# Antibody substitutions at the surface of a Bacteroidota response regulator

The target is a response regulator transcription factor from Bacteroidota, possibly a single domain of it: MSPEVLFSNREMEVLSLIAKGYRTYEMAEKLFISGKTIETHRKNLIHKSQVKNTAELIAFAHERGLL

The starting antibody Fv, with its heavy and light chains each numbered sequentially: VH: QVQLQESGPGLVKPSETLSLTCTVSGGSIDFIPYNLGWIRQPPGKGLEWIGSISSSGRTYYNPSLKSRVTISVDTSKNQFSLKMNSMTAADTAVYYCARGQFLVSLRSPRPSSIVFPYWGQGTLVTVSS VL: QSALTQPPSVSGAPGQRVAISCTGSSANIGAGNSVHWYQQLPRTAPKLLIYGKNNRPSGVPDRFSGSQSGTSASLVITGLQPEDEADYFCQSRDSGEDVEVFGTGTKVTVL

This is the structural model for those sequences.
Amino acid sequence: MSPEVLFSNREMEVLSLIAKGYRTYEMAEKLFISGKTIETHRKNLIHKSQVKNTAELIAFAHERGLL
Amino acid sequence: QVQLQESGPGLVKPSETLSLTCTVSGGSIDFIPYNLGWIRQPPGKGLEWIGSISSSGRTYYNPSLKSRVTISVDTSKNQFSLKMNSMTAADTAVYYCARGQFLVSLRSPRPSSIVFPYWGQGTLVTVSS
Amino acid sequence: QSALTQPPSVSGAPGQRVAISCTGSSANIGAGNSVHWYQQLPRTAPKLLIYGKNNRPSGVPDRFSGSQSGTSASLVITGLQPEDEADYFCQSRDSGEDVEVFGTGTKVTVL
Repeated sequence: MSPEVLFSNREMEVLSLIAKGYRTYEMAEKLFISGKTIETHRKNLIHKSQVKNTAELIAFAHERGLL
Repeated sequence: QVQLQESGPGLVKPSETLSLTCTVSGGSIDFIPYNLGWIRQPPGKGLEWIGSISSSGRTYYNPSLKSRVTISVDTSKNQFSLKMNSMTAADTAVYYCARGQFLVSLRSPRPSSIVFPYWGQGTLVTVSS
Repeated sequence: QSALTQPPSVSGAPGQRVAISCTGSSANIGAGNSVHWYQQLPRTAPKLLIYGKNNRPSGVPDRFSGSQSGTSASLVITGLQPEDEADYFCQSRDSGEDVEVFGTGTKVTVL
């Protein structure tokens, strides 16, 4: 099994907005999707990255040049 | 779905500057992380990476071209551009813009390579005297 | 290294297996950097075929597979079909120059 993953376009959009400090409702407005869908993308990002929380997700992304 | 389209002159005189623009549709580059790249292909030959620009504003250039290449972004127009000085006949090629992403590695914290899932259709640039 | 080395052409009959080699150096493939593969149909843009050694994007048939070892990688096409007639390019990051490097390209001909 490859240890490498590709995030979806929506996951990358959510990651970028999290890194800019947007809250869930702001991201939902900007992306025209529900807050529940934002939370699903956040959970998928955390799961795919095998990190514990959003702060670790952002650190993970910076280390790998995603941000 | 993200789409890219190159635009610019098809003919450039030797020693002059090439200017190309890539227009992105199907998503705003304001709101998505990007690694926007230019790749060229001389007729009948392989692909050559020219350079890229990331959403952080950092640019990466092929060292063999770095002295004469500038890549820039205009987020208000959802566009990015290539400027290449001092064009010669050897620069005749199809020029592609592409949207890339660093591949995420779970085993190493160092940056991974860039993969390019989205390409423009390409534009032929001929350098002729 | 300005380009990864690929054979200029390979051919096979429908249903057969072809393999395309991609040879780099200790600075790129040999540094452990994953190899990506692109298919380019005539007069079209390249299309991502394989990424991260052996991952297929949605819509790419499982008869396409990749592998890599040492300073080399391979793309294998099993059950070769007429629509597979195209050019194939590998790509890897060169950690020494901090750049992306493409292969010289391989034309696959279906006999």

All structures and effects on binding described here are computed predictions, not measurements.

## Heavy Q101E

Predicted affinity for the target is essentially unchanged after heavy Q101E. In CDR-H3, Gln101 lies against target Leu6 and Met12 and hydrogen-bonds to the backbone of target Phe7. Glutamate, similar in shape but lacking the amide donor, keeps only the Leu6 contact. Neighbouring heavy Phe102 picks up target Met12 and Leu66, which may compensate. The starting design remains the baseline.

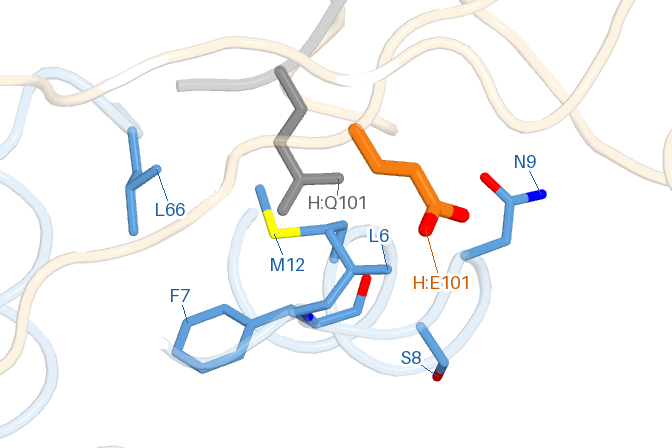
Heavy Q101E near target Leu6, Phe7 and Met12, with the old side chain in gray, the new one in orange and target residues in blue. Here and below, any dashes link polar atoms that lie close in one sampled model; the discussion ignores those that don't recur across predictions.

## Heavy P117E

Introduced into the binder, heavy P117E improves the predicted affinity. Pro117 in CDR-H3 has no stable contact with the target, and glutamate only grazes target Leu6 and Phe7, so direct contact hardly explains the gain. Elsewhere, heavy Asp30 forms a salt bridge with target Lys20. Removing proline's backbone constraint may let the antibody settle differently. This candidate becomes the baseline.

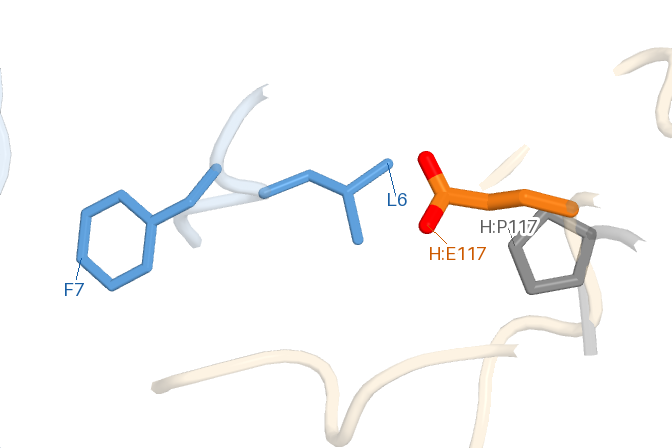
Heavy P117E beside target Leu6 and Phe7.

## Heavy I32R

Against the baseline, the heavy I32R variant is predicted to be an equally good binder. Ile32 in CDR-H1 rests on target Met12 and Glu13. Arginine could in principle pair with that glutamate, but it makes no lasting contact, while packing shifts elsewhere in CDR-H1 and CDR-H3. The isoleucine contacts therefore seem dispensable here. The substitution is not retained.

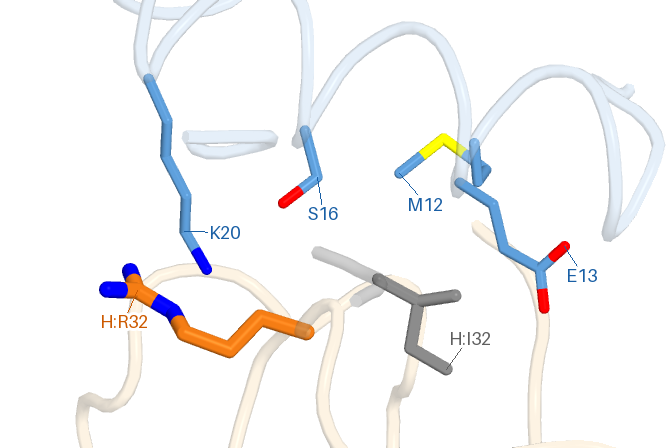
Heavy I32R with target Met12, Glu13, Ser16 and Lys20.

## Heavy F31W

Heavy F31W brings no appreciable change in predicted binding. Phe31 in CDR-H1 touches target Leu17. The larger indole also reaches target Glu13, Lys20, Lys30 and Leu31, and the residue's backbone hydrogen-bonds to target Ser16. However, heavy Asp30 loses both its hydrogen bond and its salt bridge to Lys20. The broader footprint may simply trade one interaction for another, and the baseline keeps phenylalanine.

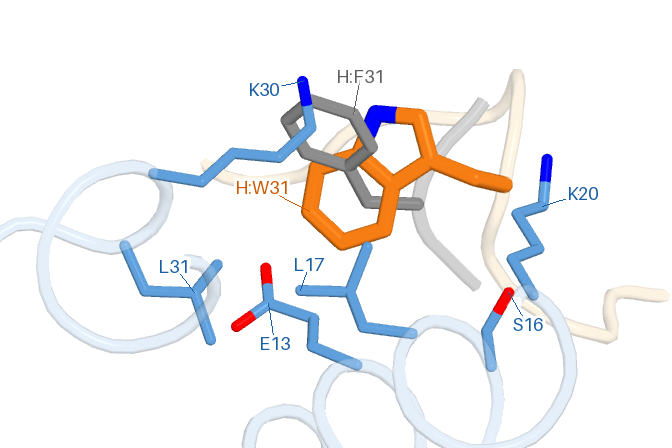
Heavy F31W among target Glu13, Ser16, Leu17, Lys20, Lys30 and Leu31.

## Heavy I32T

The heavy I32T variant is expected to bind about as well as the baseline. Threonine, branched like isoleucine but smaller and polar, holds on to target Glu13 and lets go of Met12. Nearby, heavy Tyr34 gains hydrogen bonds to target Asn9, while heavy Leu106 loses its bond to target Arg64. Together with the arginine result, this suggests a permissive position. Ile32 stays.

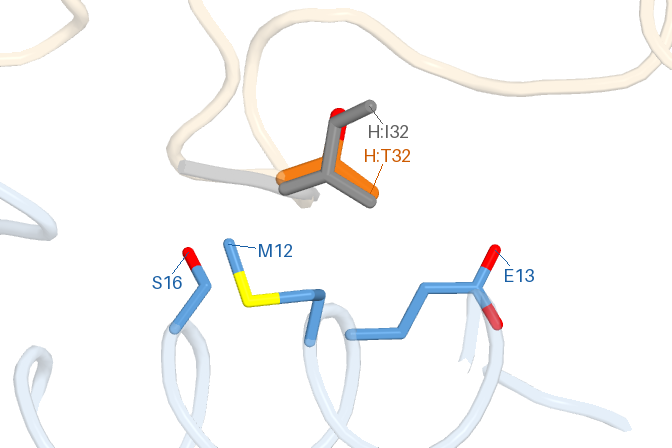
Heavy I32T facing target Met12, Glu13 and Ser16.

## Heavy S108T

For complex formation, heavy S108T is computed to make little difference. Serine and threonine at this CDR-H3 position both merely brush target Arg64, so the added methyl group apparently finds nothing to fill. Small rearrangements elsewhere in the loop bring no net benefit, and the baseline stands.

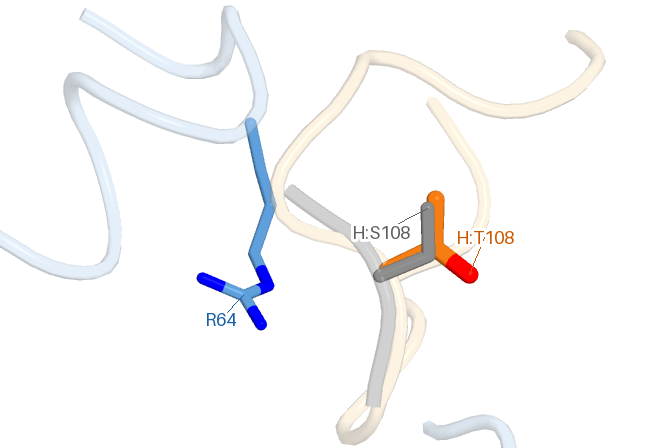
Heavy S108T next to target Arg64.

## Heavy L103Y

Predicted affinity is reduced after heavy L103Y. Leu103 in CDR-H3 lies along Glu4 and Leu6 of the target's N-terminal segment. Tyrosine retains both and adds Val5, so its own contacts do not explain the decline. Heavy Ile32 and Arg107 lose touch with target Met12 and Ser2, respectively, hinting that the rigid ring disturbs the wider fit. The candidate is set aside.

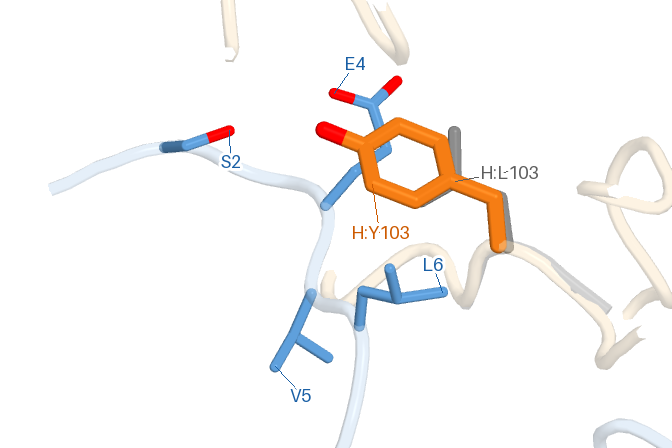
Heavy L103Y alongside target Ser2, Glu4, Val5 and Leu6.

## Heavy R107L + light Y51L + light G52Y

Introduced together, heavy R107L + light Y51L + light G52Y compromise the predicted affinity. In CDR-H3, position 107 exchanges target Ser2 for Pro3. Light framework residue 51 still meets target Leu6 as a leucine. The new Tyr52 in CDR-L2 joins it there, whereas glycine only skimmed target Glu4. Heavy Arg99 also loses its hydrogen bond to target Asn9. Crowding around Leu6 is one possible cause, but the substitutions cannot be judged separately. None is carried forward.

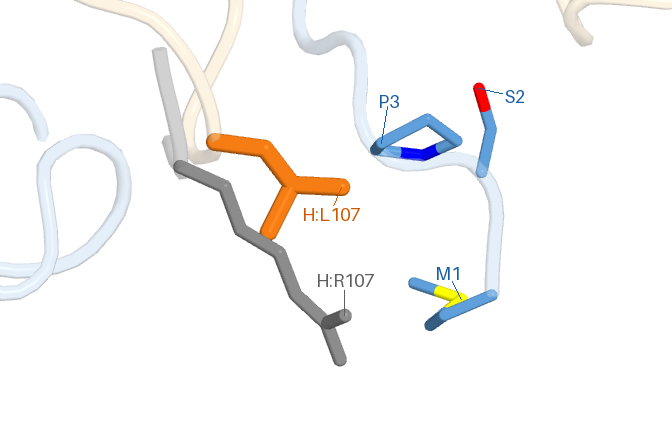
Heavy R107L near target Met1, Ser2 and Pro3.

## Heavy V104Y

Compared with the baseline, the heavy V104Y variant is predicted to be the weaker binder. Val104 in CDR-H3 pairs its backbone with that of target Val5 and nestles among target Val5, Phe60, Arg64 and Leu66. Tyrosine preserves the backbone hydrogen bond but loses the packing with Val5 and Phe60, and the salt bridge from heavy Asp30 to target Lys20 also disappears. The ring is probably too large for this mostly hydrophobic recess. Valine is kept.

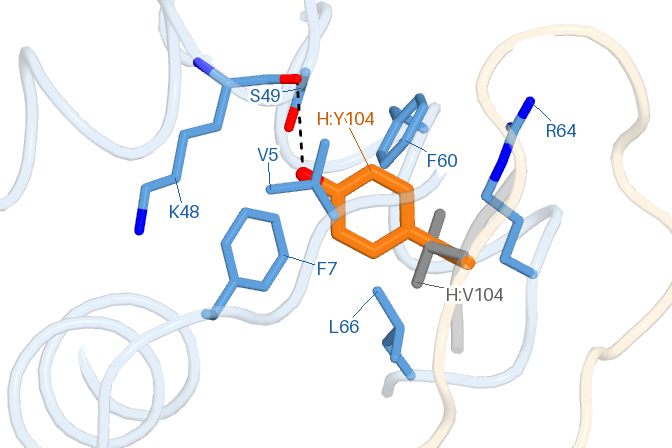
Heavy V104Y with target Val5, Phe7, Phe60, Arg64 and Leu66.

## Heavy F31A + heavy G100A + light S34A

Heavy F31A + heavy G100A + light S34A yields a worse binder in the prediction. Ala31 gives up the phenyl ring's contact with target Leu17 and only grazes Glu13 and Ser16. Position 100 in CDR-H3 makes no steady contact before or after. In CDR-L1, alanine lacks the hydroxyl with which Ser34 bonds to target Glu4. Heavy Asp30 and Arg99 also lose their polar links to target Lys20 and Asn9. These losses plausibly add up, although no single substitution can be blamed. The baseline is unchanged.

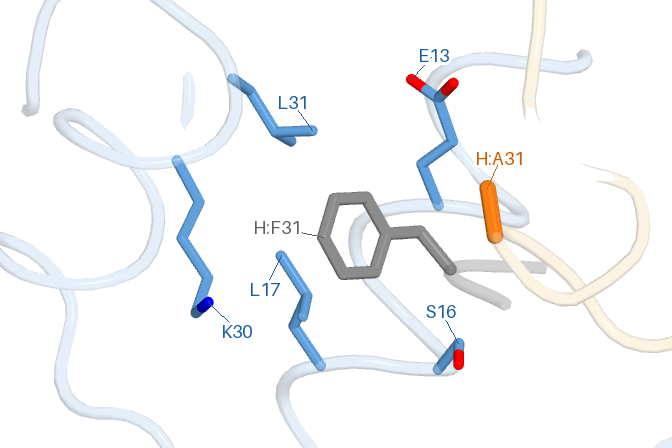
Heavy F31A near target Glu13, Ser16 and Leu17.

## Heavy P33V

The heavy P33V variant is predicted to bind the target far better. Pro33 in CDR-H1 contacts target Met12 and Leu66. Valine keeps both, extends to Leu15 and Ser16 on the same helix as Met12, and forms a backbone-to-backbone hydrogen bond with Met12. Unlike proline, valine has a backbone NH to donate, and its branched side chain suits this hydrophobic patch. Both features may contribute, and P33V joins P117E in the baseline.

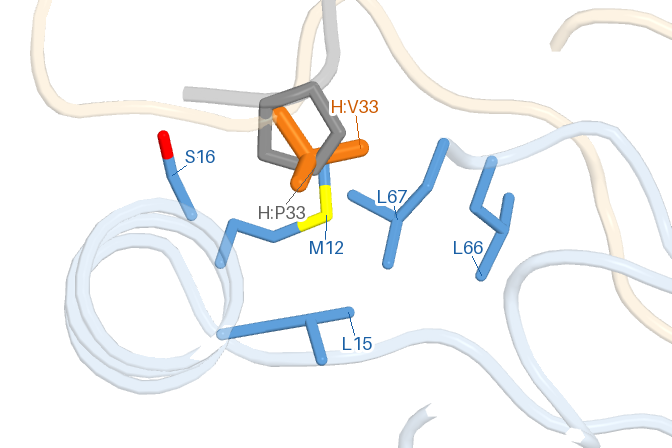
Heavy P33V against target Met12, Leu15, Ser16 and Leu66.

## Heavy L106M

The computed effect of heavy L106M on complex formation is negligible. In CDR-H3, methionine reproduces leucine's packing with target Pro3, Val5, Ser49, Gln50 and Phe60, along with its backbone hydrogen bonds to Pro3 and Arg64. The site appears to accept either nonpolar side chain of this size. Leu106 remains.

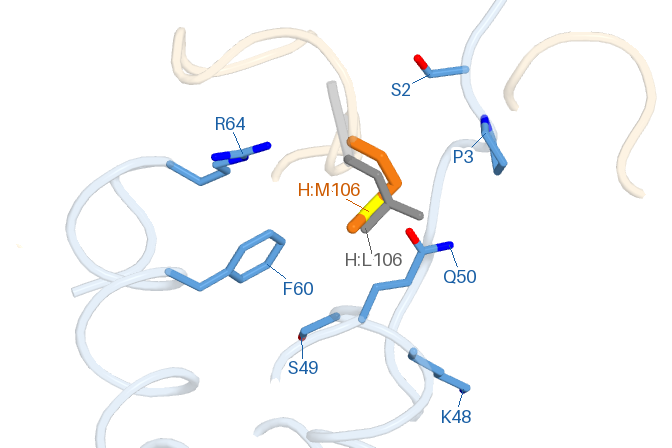
Heavy L106M among target Pro3, Ser49, Gln50, Phe60 and Arg64.

## Heavy F102H

Predicted affinity falls sharply after heavy F102H. Phe102 in CDR-H3 covers Gly65 and Leu66 near the target's C-terminus. Histidine keeps Leu66 but exchanges Gly65 for Met12, a modest shift for so large an effect. A likely reason is that the polar imidazole sheds water to sit against nonpolar residues and gains no hydrogen bond to the target in return. The baseline retains phenylalanine.

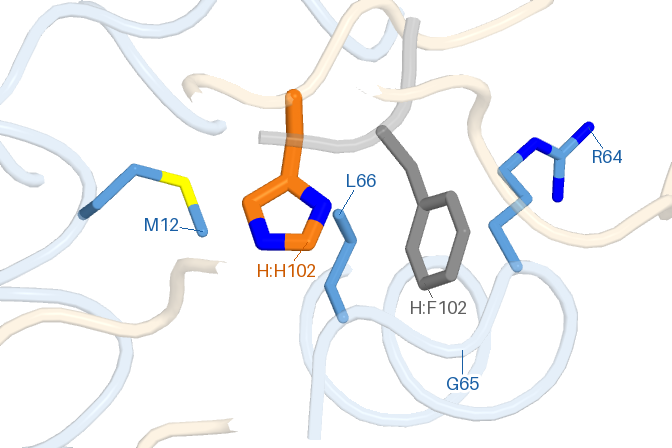
Heavy F102H beside target Met12, Gly65 and Leu66.

## Heavy F31V + N35R + R107G

Introduced together, heavy F31V + N35R + R107G improve the predicted affinity. Position 31 leaves target Leu17, Lys30 and Leu31 for Met12, Glu13 and Ser16. Heavy Ile32 moves from target Met12 and Glu13 to Ser16, Lys20 and Leu67, and heavy Val33 loses its backbone bond to Met12. Also in CDR-H1, Arg35 reaches the backbone of target Gly65, where the shorter asparagine had no stable contact. Gly107 retains only a trace of arginine's contact with target Ser2.

CDR-H1 appears to reseat itself along the target helix with a new polar anchor, but the credit cannot be divided among the substitutions. All three enter the baseline.

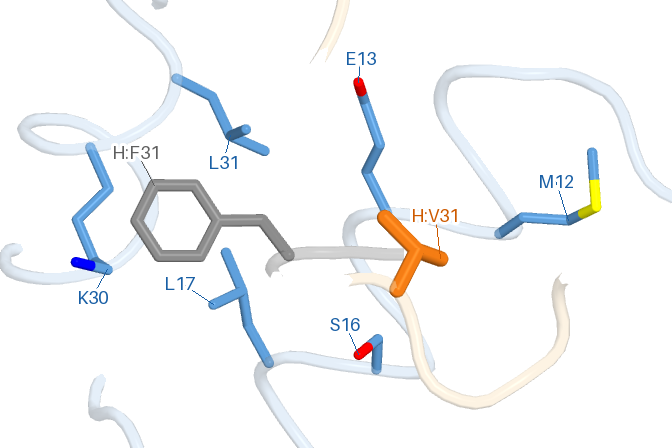
Heavy F31V with target Met12, Glu13, Ser16, Leu17, Lys30 and Leu31.

## Heavy V104I

Relative to the baseline, the heavy V104I variant is predicted to bind equally well. Isoleucine preserves the backbone bond to target Val5 and the packing with Phe60 and Leu66, while trading Arg64 for Phe7. The recess seems to accommodate an extra methylene group, unlike a tyrosine ring, without rewarding it. Val104 is retained.

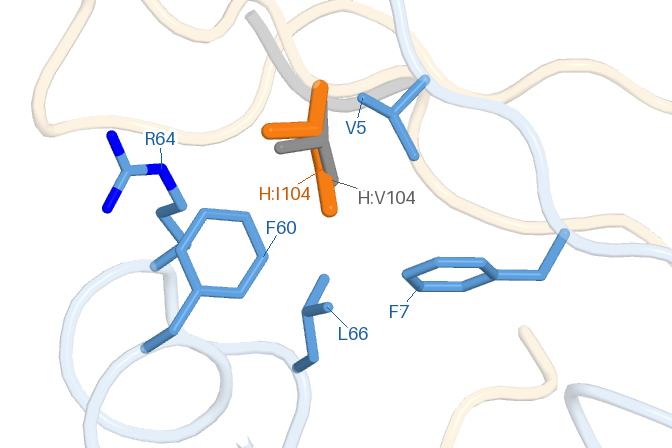
Heavy V104I among target Val5, Phe7, Phe60, Arg64 and Leu66.

## The resulting design and the target's preferences

The best design carries heavy F31V + P33V + N35R + R107G + P117E. It is predicted to bind far better than the starting antibody, with a confidently modelled interface.

Its sequence is: VH: QVQLQESGPGLVKPSETLSLTCTVSGGSIDVIVYRLGWIRQPPGKGLEWIGSISSSGRTYYNPSLKSRVTISVDTSKNQFSLKMNSMTAADTAVYYCARGQFLVSLGSPRPSSIVFEYWGQGTLVTVSS VL: QSALTQPPSVSGAPGQRVAISCTGSSANIGAGNSVHWYQQLPRTAPKLLIYGKNNRPSGVPDRFSGSQSGTSASLVITGLQPEDEADYFCQSRDSGEDVEVFGTGTKVTVL

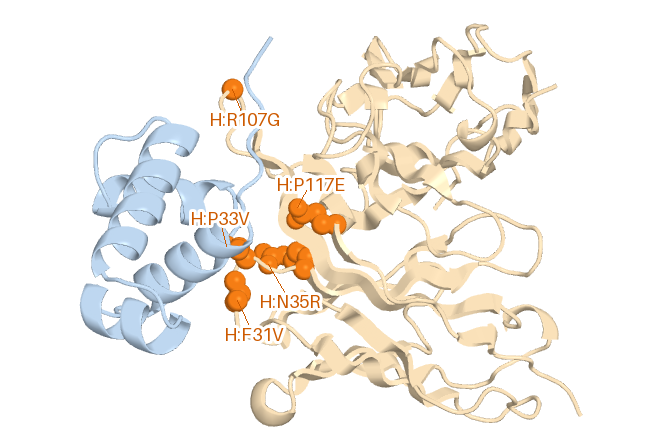
The whole final complex, with the target in pale blue, the antibody in pale orange and the side chains that differ from the start as orange spheres.

The predictions favor a CDR-H3 that runs along the target's N-terminal segment, with heavy residues 104 and 106 making backbone hydrogen bonds to target Val5 and Pro3. Their side chains, both against target Phe60, are best kept aliphatic: valine or isoleucine at 104, and leucine or methionine at 106. Heavy 103 prefers leucine to tyrosine, and heavy 102 strongly prefers phenylalanine to histidine beside target Leu66.

In CDR-H1, the clearest predicted gain comes from valine in place of proline at heavy 33, against target Met12, Leu15 and Leu66. Heavy Val31, Arg35 and Gly107 are supported only as a set, and heavy Glu117 seems to help indirectly. Heavy 32, 101 and 108 tolerate the replacements tried in earlier baselines.

Polar links surround this core, from heavy Asp30 to target Lys20, heavy Arg99 to target Asn9, and light Ser34 to target Glu4, although their individual worth is not established. The predictions argue against tyrosine at heavy 103 or 104, against histidine at heavy 102, and against assuming that a larger side chain with a broader footprint makes a better binder.